# Reviewing a nanobody against an actinomycete HIT-like protein

A glutamine on a strand of the target, a HIT-like protein from Actinomycetes, meets both CDR1 and CDR3 of the starting nanobody. The site extends from there to neighbouring strands, loops and helices. All structures and outcomes here are computed predictions, not measurements.

Target sequence: MSDAGAAETLFERIIAGEIPAEVVYQDDATFAFRDINPQARVHVLVVPRKRYRNVGELAEADPELLSRVLVTARKVAEIEEISESGYRVVFNTDADAGQTVFHVHAHVLGGEQLGLFGKPQAGAR

Starting nanobody: EVQLVESGGGVVQPGRSLRLSCAASGFTFSIFWMHWVRQAPGKGLEWIGNINIRGKAYYNPSLKSLVTISRDDSTNTLYLQMNSLRAEDTAIYYCARNVPVYKGKIKITPDSSWGKGTLVTVSS

That glutamine is target Gln26. Numbering runs sequentially along each chain, without an antibody scheme.

## N98Y/K107W

In CDR3, binder Asn98 lies against target Tyr25 and Gln26 and hydrogen-bonds to the Gln26 backbone, while binder Lys107 touches target Ile79 and bonds to its backbone. Adding N98Y/K107W should make binding far weaker, so the start remains the running best.

The variant has no reliably modelled pose. Bulky rings may disrupt those backbone bonds, but neither change is tested alone.

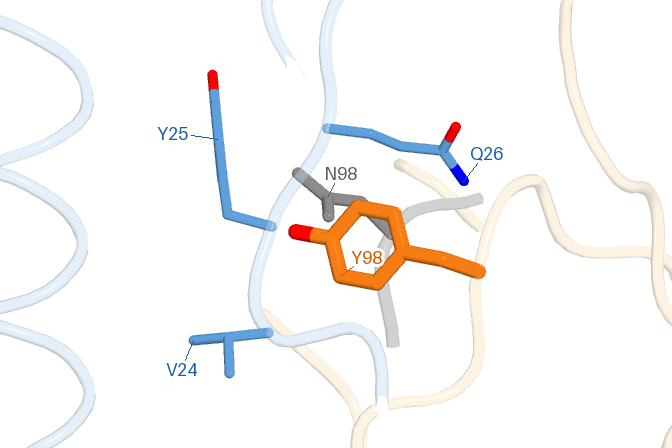
N98Y beside target Val24, Tyr25 and Gln26, with the old side chain gray, the new one orange and target residues blue. Only one of the repeated predictions is pictured each time, with dashes for its possible hydrogen bonds; the discussion ignores those that don't recur across predictions.

## F32H/W33N

In CDR1, binder Phe32 covers target Gln26, Asp27 and Asp28. Binder Trp33 rests on target Val23 and Phe31, hydrogen-bonds to the Ile15 backbone, and uses its own backbone to bond with Gln26. The F32H/W33N variant's predicted binding falls far below the running best, and it is dropped.

No dependable pose emerges. Smaller, polar side chains plausibly give up too much hydrophobic surface.

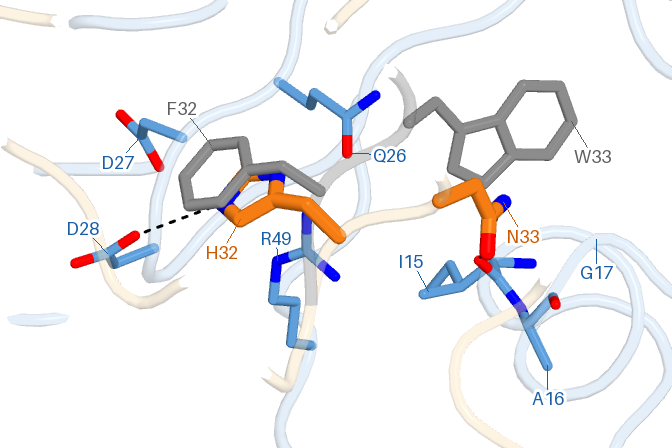
F32H/W33N with target Ile15 to Gly17, Gln26 to Asp28, and Arg49.

## N52V/P100V

Binder Asn52, in CDR2, touches target Gly17 and bonds to its backbone, while Pro100, in CDR3, contacts target Val24 and Ile79. In the N52V/P100V variant, the modelled interaction is strengthened, making it the running best.

The valines keep the same partners, minus the hydrogen bond. Binder Tyr58 now bonds to the Gly17 backbone, and binder Ile53 and Thr109 reach target Ile15 and Ile79, respectively. The loops may settle more snugly, though neither change can claim the credit.

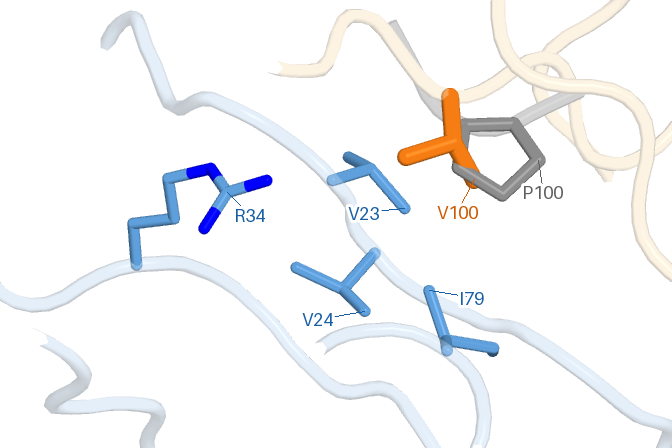
P100V among target Val23, Val24, Arg34 and Ile79.

## F32I

Binder Phe32 now leans on target Gln26 and Asp27. Adding F32I should leave binding about the same, and Phe32 stays.

Isoleucine reaches the same residues, with small contact gains and losses elsewhere, suggesting that an aromatic ring is unnecessary here.

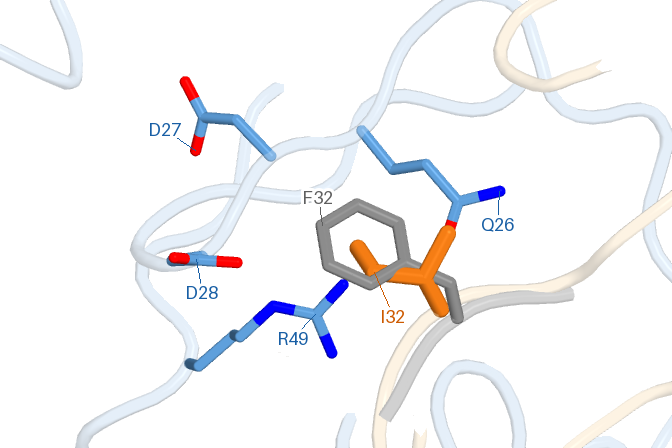
F32I near target Gln26, Asp27, Asp28 and Arg49.

## V52N/V99I

Binder Val52 sits against target Gly17, while Val99, in CDR3, only grazes target Val23. The V52N/V99I variant's predicted binding parallels the running best, which stands.

Ile99 makes no lasting contact. Asn52 recovers its bond to the Gly17 backbone, but binder Tyr58 loses its own, and binder Ile53 leaves target Ile15. These exchanges may roughly cancel.

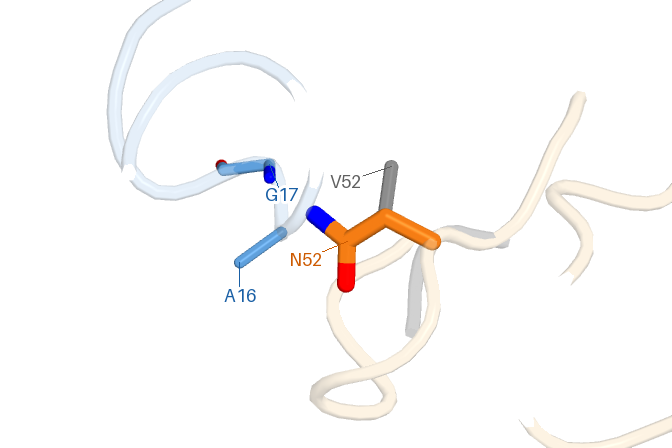
V52N beside target Ala16 and Gly17.

## F32W/V52N

Binder Phe32 contacts target Gln26 and Asp27, and binder Val52 contacts target Gly17. In the F32W/V52N variant, the computed interaction is weakened, and neither change is kept.

Trp32 retains its predecessor's partners, and Asn52 repeats the previous exchange. Since V52N is tolerated alongside V99I, the bulkier tryptophan is the likelier cause, although its contacts show no obvious fault.

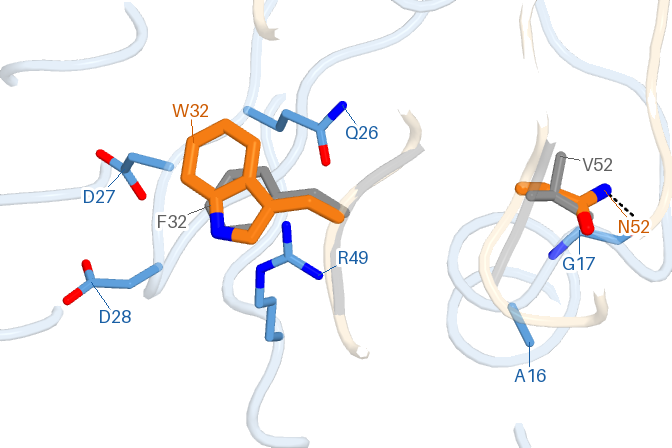
F32W/V52N with target Ala16, Gly17, Gln26 to Asp28, and Arg49.

## D111E

Binder Asp111, in CDR3, touches target Tyr25 and forms a salt bridge with Lys75 on a target helix. Adding D111E should make binding tighter, and it joins the running best.

Glutamate preserves these contacts, and binder Asn98 gains contact with target Gln26. The longer side chain may reach the lysine more comfortably, despite approaching the like charge of target Glu78.

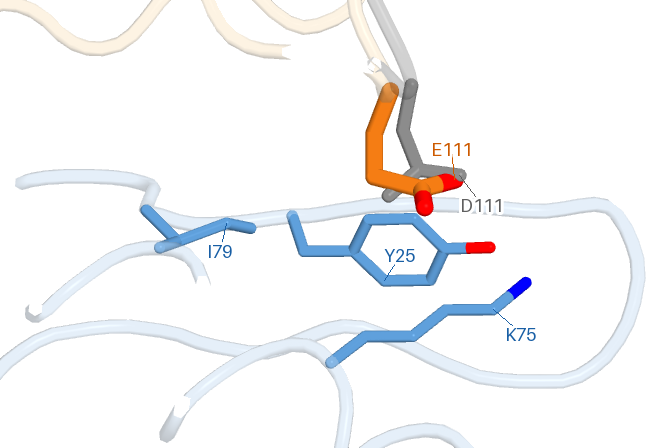
D111E with target Tyr25, Lys75 and Ile79.

## W33T/Y102R

Binder Trp33 spans target Ile15, Gly17, Val23 and Phe31, while Tyr102, in CDR3, meets target Glu22 and Arg34. The W33T/Y102R variant's predicted binding greatly underperforms the running best, so it is set aside.

Thr33 merely brushes target Gln26, losing tryptophan's packing and hydrogen bonds. Arg102 forms a salt bridge with Glu22 but sits close to positive Arg34. Losing the indole probably costs most, though repulsion could contribute.

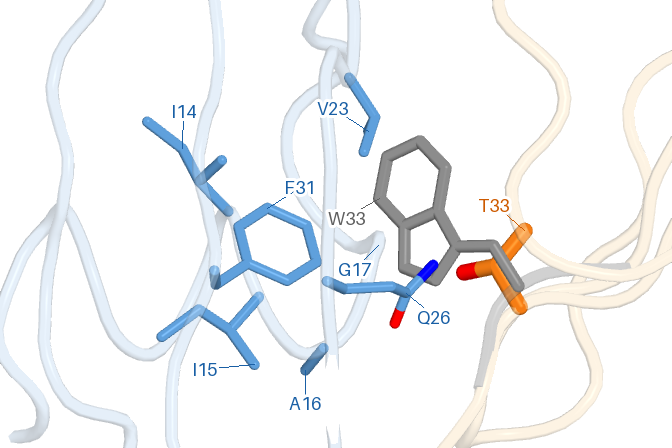
W33T with target Ile14 to Gly17, Val23, Gln26 and Phe31.

## I31R/I53W

Binder Ile31, in CDR1, lies along target Arg49 and bonds to it through its own backbone. Binder Ile53, in CDR2, covers target Ile15 and Ala16. In the I31R/I53W variant, the predicted interaction is weakened, and both isoleucines stay.

Arg31 keeps the backbone bond but loses the packing, perhaps because neighbouring arginines repel. Trp53 keeps the same partners, and binder Arg54 gains a backbone bond to target Ala16. The changes' separate effects are unresolved.

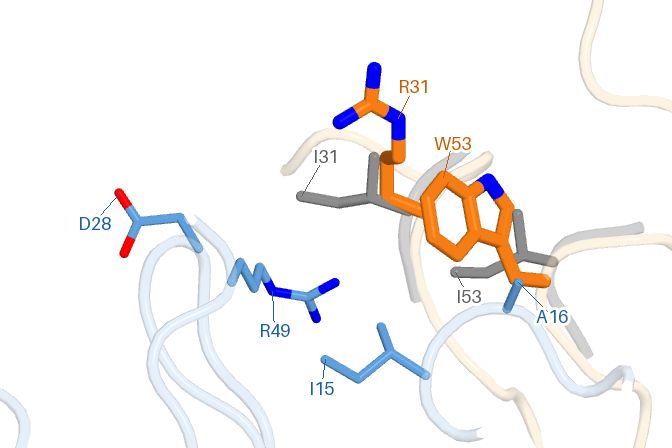
I31R/I53W with target Ile15, Ala16, Asp28 and Arg49.

## V52M

Binder Val52 rests on Gly17 in a target loop. Adding V52M should make binding weaker, so valine remains.

Methionine still touches Gly17, but binder Trp33 loses its packing against target Ile15 and Gly17. The longer side chain may crowd the tryptophan.

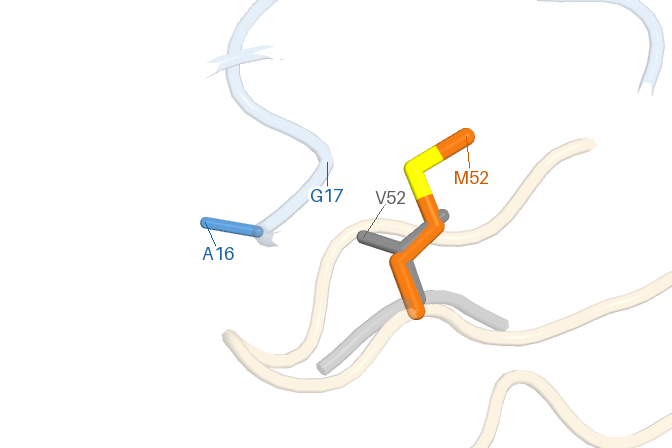
V52M next to target Ala16 and Gly17.

## G104N/E111D

Binder Gly104, in CDR3, has no consistent target contact, and binder Glu111 meets target Tyr25 and Lys75 near Glu78. The G104N/E111D variant's computed binding roughly matches the running best, which is retained.

Asn104 also finds no steady partner. Asp111 keeps the salt bridge and avoids Glu78 but loses packing against Lys75. The contacts do not explain why undoing D111E costs so little here.

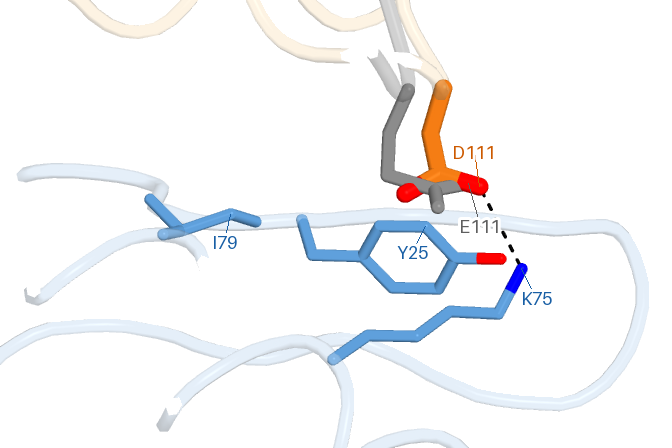
E111D among target Tyr25, Lys75 and Ile79.

## I31H/N98Y

Binder Ile31 engages target Arg49, while binder Asn98 touches target Tyr25 and bonds to the Gln26 backbone. In the I31H/N98Y variant, the modelled interaction is greatly weakened, and the running best holds.

The binder cannot be placed with confidence. Both designs containing N98Y behave this way, suggesting that tyrosine fits poorly against this strand, although each carries another change.

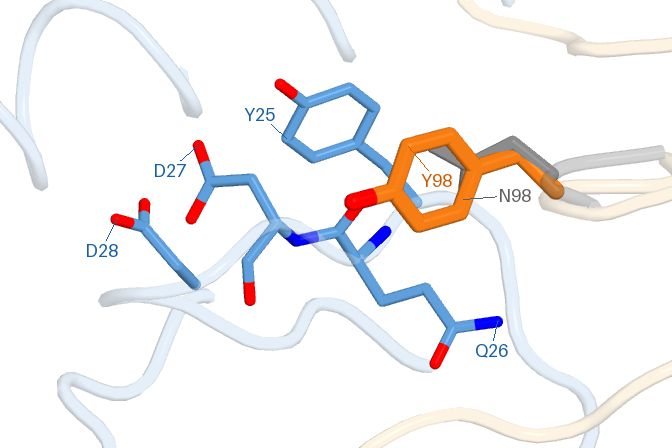
N98Y laid onto the earlier design's pose, with target Tyr25 to Asp28.

## Y58L/E111Y

Binder Tyr58, in CDR2, now only skims target Gly17. Binder Glu111 contacts target Tyr25 and pairs with Lys75, close to Glu78. Adding Y58L/E111Y should make binding tighter, and both changes are carried forward.

Leu58 makes no steady contact. Tyr111 gives up the salt bridge but spreads across target Tyr25, Lys75, Glu78 and Ile79 and hydrogen-bonds to Glu78. It likely helps by bridging strand and helix while turning a repelling neighbour into a partner.

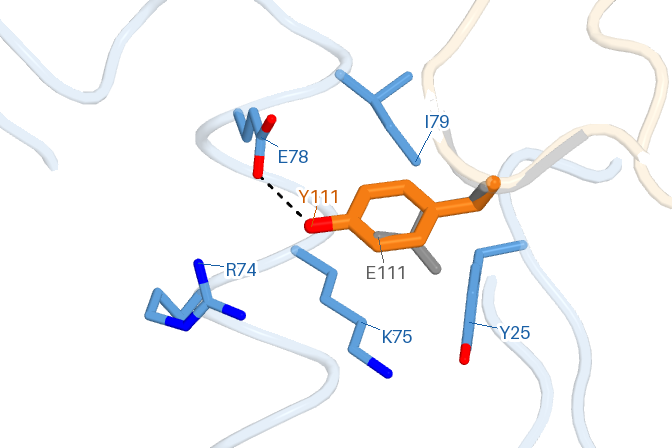
E111Y with target Tyr25, Arg74, Lys75, Glu78 and Ile79.

## Y111D

Binder Tyr111 lies between target Tyr25 and the helix bearing Lys75, Glu78 and Ile79. The Y111D variant's predicted binding falls far short of the running best, so tyrosine stays.

Aspartate restores the Lys75 salt bridge but loses Glu78 and Ile79. This change isolates position 111 and suggests that the ring's coverage and hydrogen bond outweigh charge pairing.

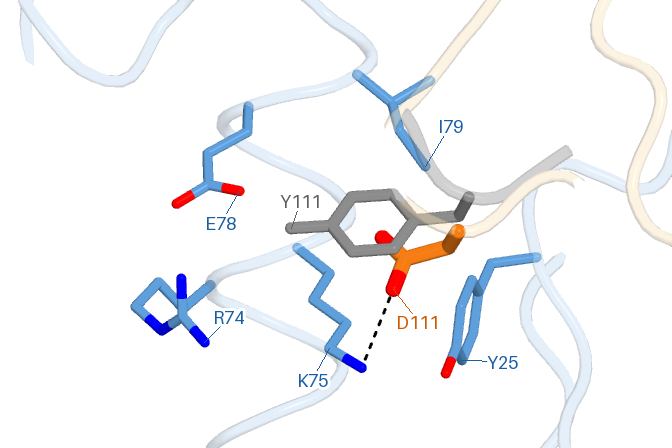
Y111D beside target Tyr25, Arg74, Lys75, Glu78 and Ile79.

## W33H/Y111Q

Binder Trp33 covers target Gly17, Val23 and Phe31, and binder Tyr111 covers target Tyr25, Lys75, Glu78 and Ile79. In the W33H/Y111Q variant, the computed interaction is weakened, and neither change is adopted.

Both replacements preserve the hydrogen bonds, but His33 packs only against Phe31, and Gln111 only against Tyr25 and Ile79. Hydrogen bonds apparently cannot make up for the lost surface.

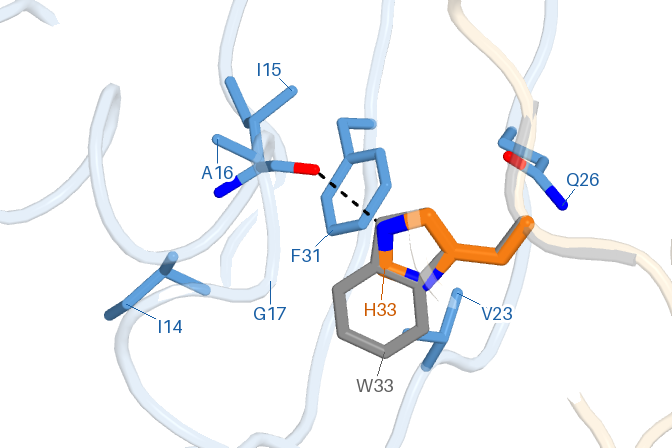
W33H with target Ile14 to Gly17, Val23, Gln26 and Phe31.

## N52V/Y58L/P100V/D111Y

The best design carries these changes from the start. It is predicted to bind far better, with a confidently modelled interface.

Final nanobody: EVQLVESGGGVVQPGRSLRLSCAASGFTFSIFWMHWVRQAPGKGLEWIGNIVIRGKALYNPSLKSLVTISRDDSTNTLYLQMNSLRAEDTAIYYCARNVVVYKGKIKITPYSSWGKGTLVTVSS

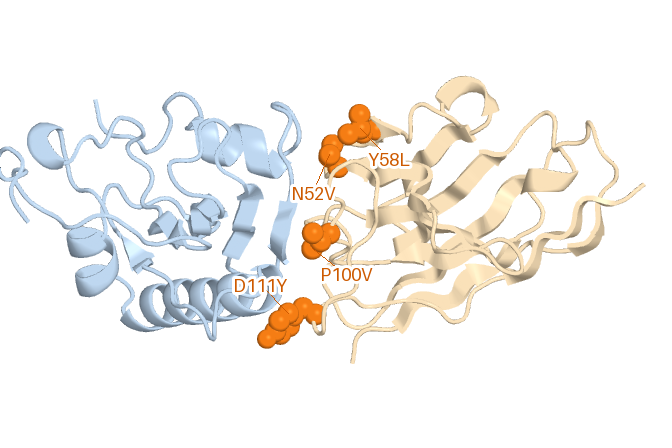
The final complex, with the target pale blue, the binder pale orange and side chains that differ from the start as orange spheres.

The predictions favor large aromatics that both pack and hydrogen-bond: binder Trp33 over target Val23 and Phe31, and, with more direct evidence, binder Tyr111 between target Tyr25 and the Glu78 helix. Along the target strand, they favor compact binder residues, with Asn98 bonding to the Gln26 backbone and Val100 against Val24. Binder Ile31 and Ile53 add packing, while Arg54 and Lys107 pair with target Glu18 and Glu81, respectively. Position 32 accepts phenylalanine or isoleucine, and position 52 suits valine or, apparently, asparagine.

The predictions disfavor methionine at binder position 52 and a return to aspartate at 111. On evidence from paired changes only, they also argue against shrinking Trp33, replacing Ile31 with arginine or histidine, or placing tryptophan at 32 or tyrosine at 98.